Tuning a minibinder against a NUDIX hydrolase

The target is a NUDIX hydrolase from Bacillales: MNLKTVQDKLEQHTPTIIGEESMKKYSLFLPIIEKENELHLMFEVRSHTMRRQPGEVCFPGGKMDRDDQGPLHTAVREASEELGVRPGAMTDVYSFGQMISPFGMKIEAYVGLLNCEEKELEPNPDEVAEVFTVPLQYFLEHDPTVHYVQMEIKPDPDFPYHLISNGEDYEWQARKYEEYFYQYNGRVIWGLTARVLRSFIHMIR

The starting minibinder is: SKYREAFDMIVSEYGDQLPEVPGNLNVILRYTDPDGDPLVVKAKVRIDEDGDKVITWKLYVERDGVLEYVDKIINTFPN

The predicted pose of the binder on its target:
Amino acid sequence: MNLKTVQDKLEQHTPTIIGEESMKKYSLFLPIIEKENELHLMFEVRSHTMRRQPGEVCFPGGKMDRDDQGPLHTAVREASEELGVRPGAMTDVYSFGQMISPFGMKIEAYVGLLNCEEKELEPNPDEVAEVFTVPLQYFLEHDPTVHYVQMEIKPDPDFPYHLISNGEDYEWQARKYEEYFYQYNGRVIWGLTARVLRSFIHMIR
Amino acid sequence: SKYREAFDMIVSEYGDQLPEVPGNLNVILRYTDPDGDPLVVKAKVRIDEDGDKVITWKLYVERDGVLEYVDKIINTFPN
């Protein structure tokens, strides 16, 4: 292996997120809906019969399917399935951003216009207990409360301390992870949903 | 239960996020309940014989540097 060969490979290389290929990939769709000349964001309440996160508030979305043409297609497909609308009801869709969770999830967030009235939705009862909207102005005027979770690295008992500097005295970095909580009409929005939401609200201010 | 509602919320939020890995994954989360008690959640993630992700969650309260076991939840995530 000579320097020229290495440099030629680097010149052909497109930079990626290292480790991205092992991440679980998800897409979210943040639906903007106009109601009485006011913009709202639409949320789902997960079915109460689901094993995981029953009754929790989320945006439409889901895991990337092998047949999806990309993360945008995933976002639109999942929203269409969950809300019971045609893909064409979602227009003016923008890529908002990407969120990488501490645990190896890659989440692509899209924001778009939902061109239908709320009464025209046919939420899939197997996945969605109900939908609701919050005025966008509410989020512009009300900051979430902030709480913290501290995340610690705990090496396995067979971790090879003898191979690293300082051995068992090695200082692992702890991470203080903010959790944001929004409350509206007795509903709580938190976790990854609130994190994406807060980022979006900050962007449009 | 005093801690159960917050414990359920933690389990619900992080359960899907924890990776499905070969072997074992151990995660420690520390947080403070509304009354100011320091809480520790330990999650052990494994794959069972059917290939499903299984998470065992144990909740502790930390008092004077000692962890007191409080509660346990086991989740199974079908493949």

All structures and binding effects described here are computational predictions, and only experiments could confirm them.

What happens when the starting design, our first baseline, takes I10V+L18D? The pair is expected to reduce affinity. Both mutations sit in the binder's first helix, where one shortens a hydrophobic side chain and the other replaces one with a charge. Neither design can be placed reliably on the target, so contacts cannot explain the result.

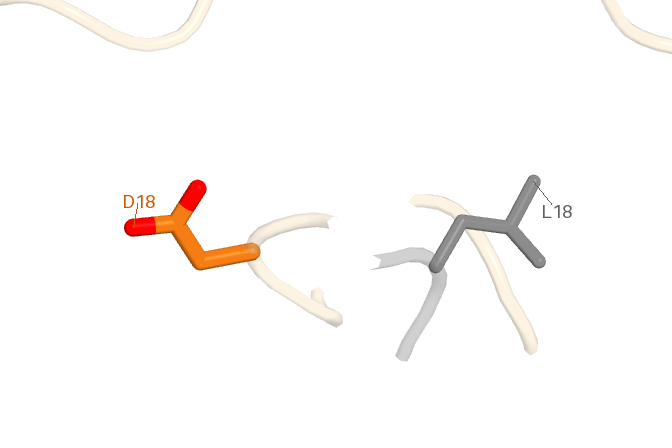
L18D, with the old binder overlaid on the new pose, has its old side chain in gray and its new one in orange; target residues, blue in the close-ups, are too distant to appear here. Here and below, any dashes link polar atoms that lie close in one sampled model; the text follows the consensus of the predictions, so the two can differ.

How does E13Y+P19W fare, with its aromatic rings in the same helix? It is also expected to reduce affinity. The binding mode remains uncertain, and the effects of the two mutations cannot be separated.

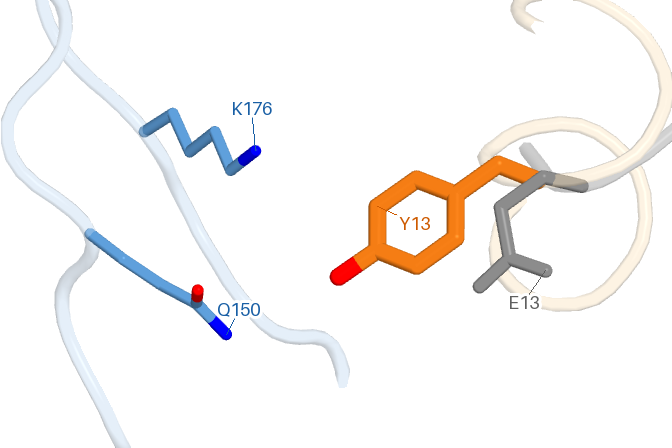
E13Y is shown with target Q150 and K176, with the old binder overlaid on the new pose.

What about P38N+N75Q, in the binder's second and fourth strands? This trial is expected to enhance affinity, and it becomes the baseline. The binder now has a well-defined placement, although neither new residue keeps in contact with the target. The benefit may be indirect, perhaps because a strand forms more readily without proline.

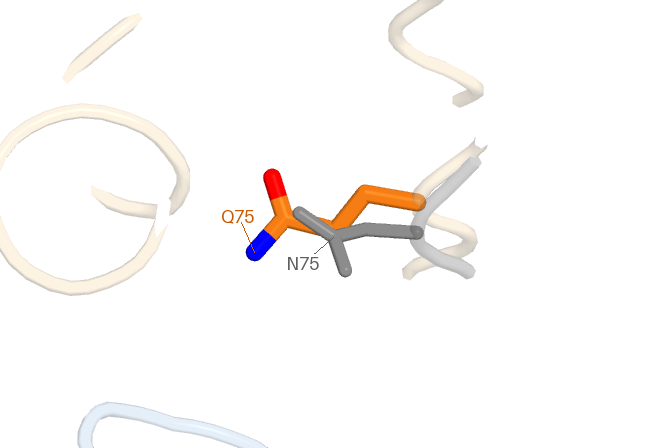
N75Q is shown, with no target residue near enough to draw.

What does D16E+Y31N do? Affinity is expected to fall. In the baseline, binder D16 on the helix forms a salt bridge with target R52, while binder Y31 on the first strand grazes target Y148. The mutations lengthen the acid and remove the ring, and the complex is no longer modelled reliably. Either could be responsible.

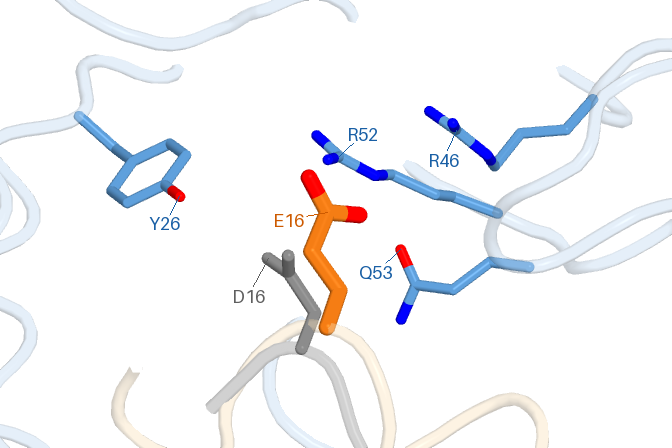
D16E is shown with target Y26, R46, R52 and Q53.

How does E13Y behave alone? It is expected to reduce affinity. Binder E13 hydrogen bonds to target Q53 and the backbone of L192, and rests against W190 and G191. With tyrosine, the binder loses its clear placement. This suggests that the glutamate's hydrogen bonds are worth having even with the like charge of target E179 nearby.

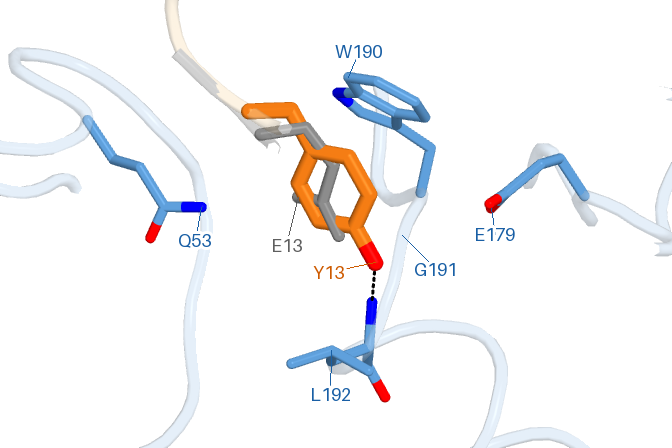
E13Y is shown with target Q53, E179, W190, G191 and L192.

Does Y31F make a difference? Predicted affinity is essentially unchanged, so the baseline stays. Without its hydroxyl, the binder's ring trades a glancing contact with target Y148 for packing against V149. The hydroxyl appears dispensable.

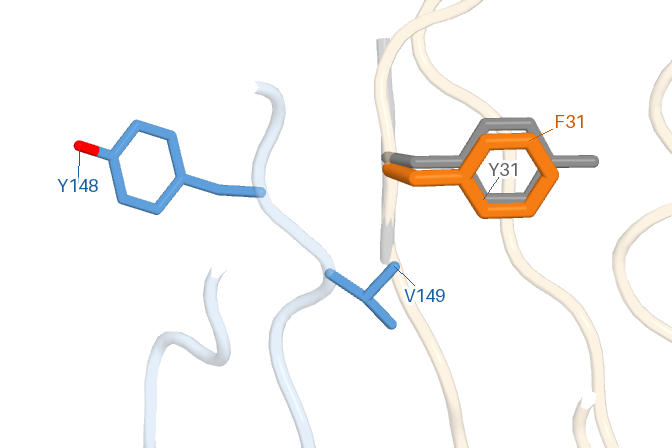
Y31F is shown with target Y148 and V149.

What comes of changing neighbours in the helix with D16Q+Q17F? This is expected to reduce affinity sharply. Binder D16 loses the charge that pairs with target R52, and binder Q17, which lies against target F103, M105 and L192, becomes a rigid ring. Those hydrophobic neighbours may lack room for phenylalanine, but the variant's placement is too uncertain to tell.

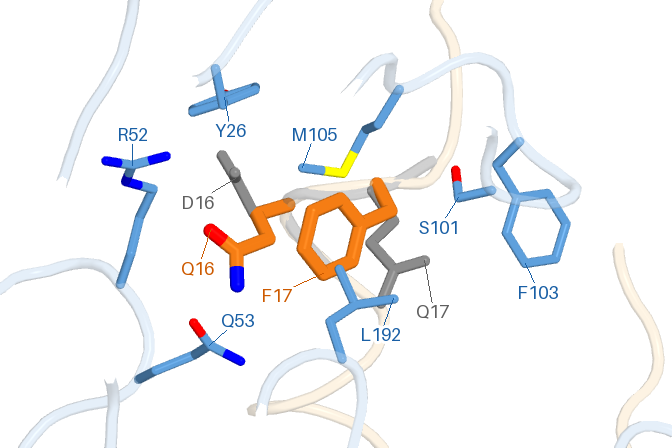
D16Q+Q17F is overlaid on the earlier design's pose, among target residues including R52, F103, M105 and L192.

And P19F, further along the helix? It is expected to enhance affinity and is carried forward. Binder P19 only brushes target F103, whereas F19 lies against R52, whose flat charged group suits an aromatic partner. Elsewhere, binder D16 gains contact with target Q53, and binder E20 meets target K24 and hydrogen bonds to Y26. Binder K53 also no longer sits near the like charge of target K24. The gain may owe as much to this resettling as to the ring.

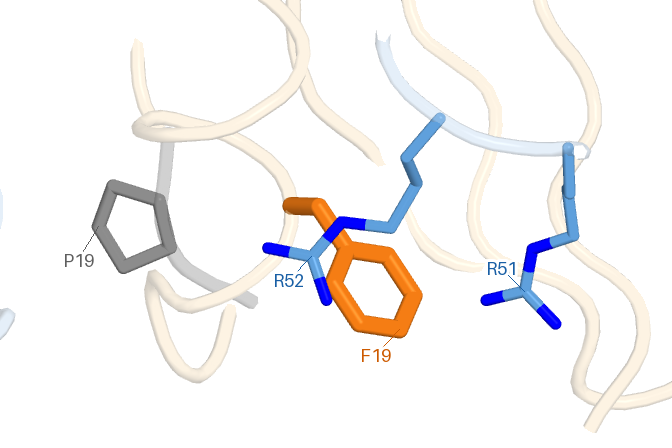
P19F is shown with target R51 and R52, with the old binder overlaid on the new pose.

What does E13Y do on this new baseline? A large drop in affinity is expected. The tyrosine lies against target W190, G191 and L192, but the hydrogen bonds to Q53 and the L192 backbone are gone. Binder Q17 loses target L192, and binder E20 loses its packing with target Y26 and its salt bridge to K63. Although binder V27 gains target M151, the bulky ring seems to unsettle the helix.

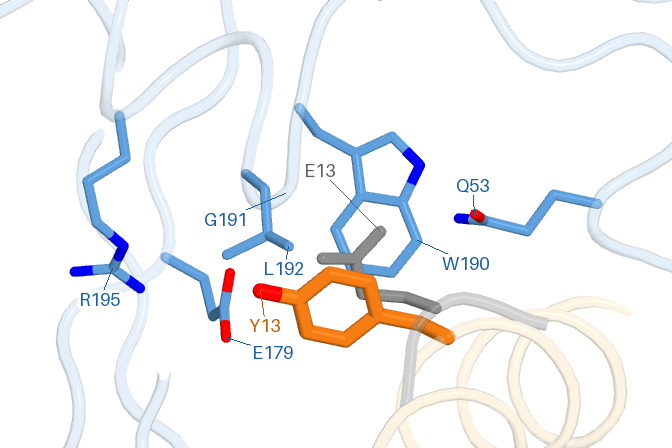
E13Y is shown with target Q53, E179, W190, G191, L192 and R195.

How does D16A+Y31F compare? The pair is expected to enhance affinity, and both mutations join the baseline. Binder A16 gives up the salt bridge to target R52 but still touches Q53, while binder F31 settles against target V149. Since Y31F alone made little difference earlier, D16A is the likelier contributor, perhaps because alanine favors a helix. The contacts offer no clear explanation, especially as binder E13 now sits near another negative charge, target E56.

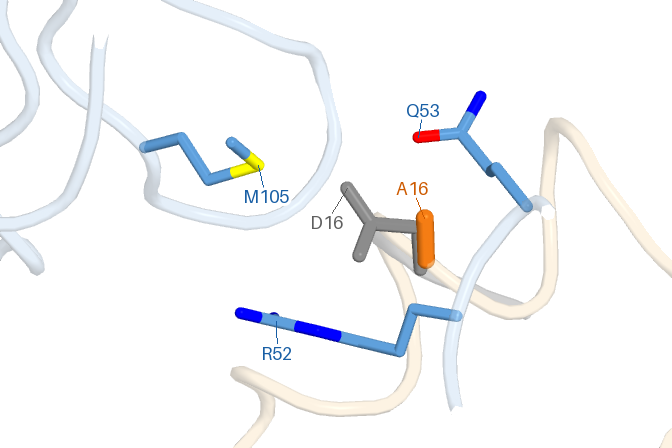
D16A is shown with target R52, Q53 and M105.

What follows from F19A+P22D+K58D? Together they are expected to enhance affinity, giving a new baseline. In a binder loop, P22 has no lasting target contact, but D22 forms a salt bridge with target K24. Binder A19 only skims target R52, where F19 lay against both R51 and R52, and binder P78 now reaches R51. Position 58, in the binder's third strand, has no stable contact either way. The salt bridge is a plausible contributor, though it is not isolated. The ring at 19 appears expendable, so the earlier gain there may have come from removing proline.

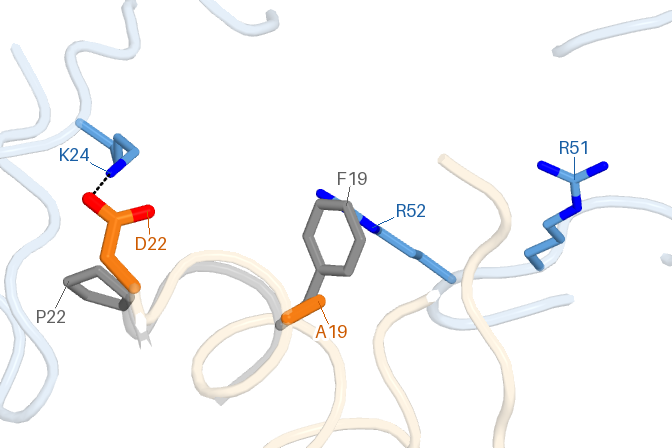
F19A+P22D is shown with target K24, R51 and R52.

What is the effect of Q17I, which makes a polar helix position hydrophobic? It is expected to reduce affinity. Binder Q17 reaches target F103, M105 and L192, while isoleucine keeps only F103. Binder E20 loses its salt bridge to target K63, and binder V27 shifts from target F103 to M151. Reach and shape seem to matter more here than hydrophobicity.

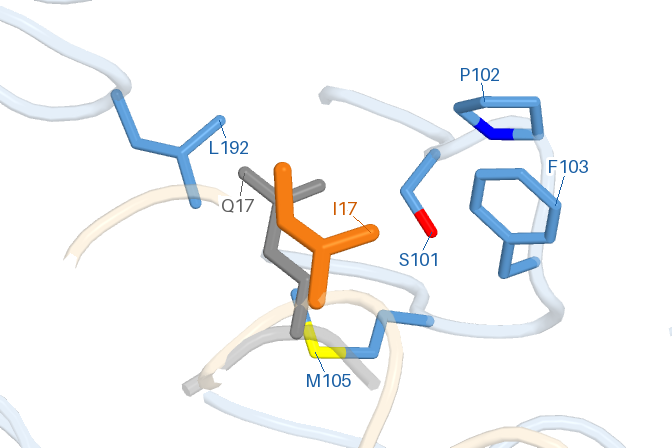
Q17I is shown with target S101, P102, F103, M105 and L192.

Where does E13D+D22P lead? It is expected to reduce affinity greatly. The shorter binder D13 keeps the hydrogen bond to target Q53 and the contact with W190, but loses G191 and the bond to the L192 backbone, while staying near the acidic E56 and E179. Restoring proline at binder position 22 removes the salt bridge to target K24. Both losses may contribute.

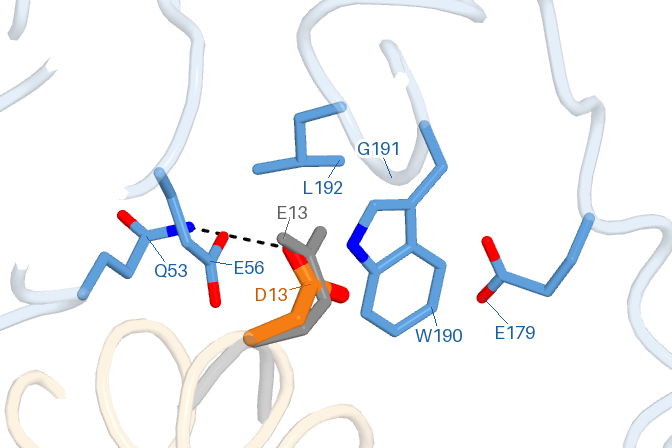
E13D is shown with target Q53, E56, E179, W190, G191 and L192.

How about A16Y+L18M+N26K? Lower affinity is expected. Binder Y16 adds target R52 and M105 to the existing contact with Q53, and binder M18 meets target F103 as leucine does. In the first strand, binder K26 preserves the packing and backbone hydrogen bond with target K154. No lost contact explains the result, though crowding at 16 or placing lysine beside lysine might.

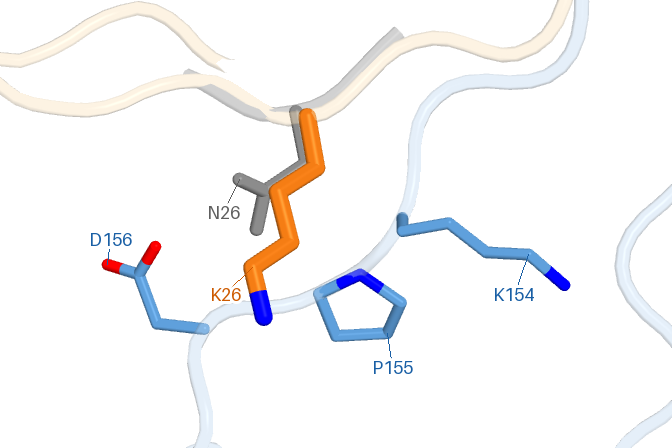
N26K is shown with target K154, P155 and D156.

What does E5K+A6S change, early in the helix? Affinity is expected to stay about the same, and the pair is not kept. Neither binder position engages the target consistently before or after, which may be why even a charge reversal is tolerated.

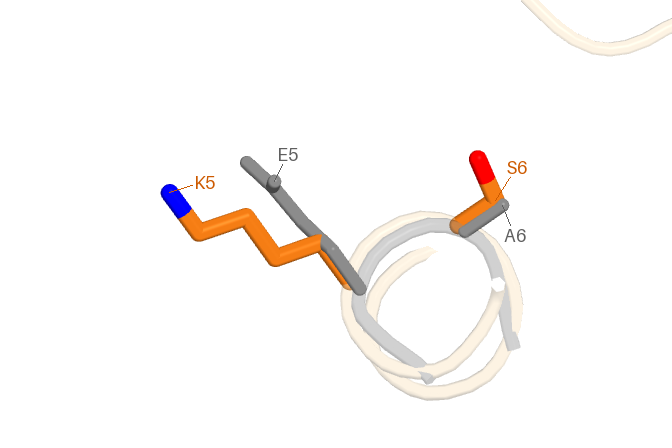
E5K+A6S is shown, with no target residue close enough to include.

The best design carries D16A+P19A+P22D+Y31F+P38N+K58D+N75Q. It has a confidently modelled interface and is expected to bind far better than the starting design.

Its sequence is: SKYREAFDMIVSEYGAQLAEVDGNLNVILRFTDPDGDNLVVKAKVRIDEDGDKVITWDLYVERDGVLEYVDKIIQTFPN

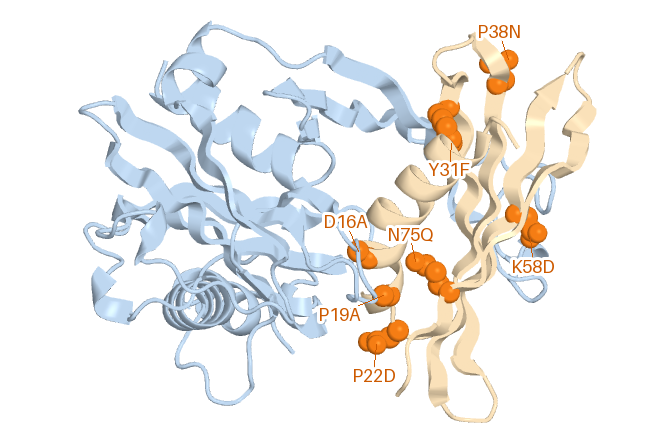
The whole final complex is shown with the target in pale blue, the binder in pale orange and the side chains that differ from the start as orange spheres.

For this target, the predictions favor a binder that presents a helix and a strand. On the helix, position 13 is best served by glutamate, long enough to hydrogen bond with both target Q53 and the L192 backbone. Glutamine suits position 17, spanning target F103, M105 and L192. Binder E20, never mutated here, forms salt bridges with target R52 and K63 and a hydrogen bond with Y26. Binder M9, Y14 and L18 add packing against target W190, M151 and F103, respectively. Alanine suffices at 16 and 19, and an acid at loop position 22 complements target K24, though these arrived alongside other mutations.

On the strand, binder N26, I28 and R30 pair through their backbones with target K154, E152 and Q150. Hydrophobic side chains at binder positions 25, 27, 29 and 31 cover target F103, V149 and M151. The predictions argue against tyrosine at 13 and isoleucine at 17 and, less directly, against a shorter acid at 13 or bulky rings at 16 and 17. They favor side chains of the right length that preserve the helix's polar contacts over ones that merely add bulk.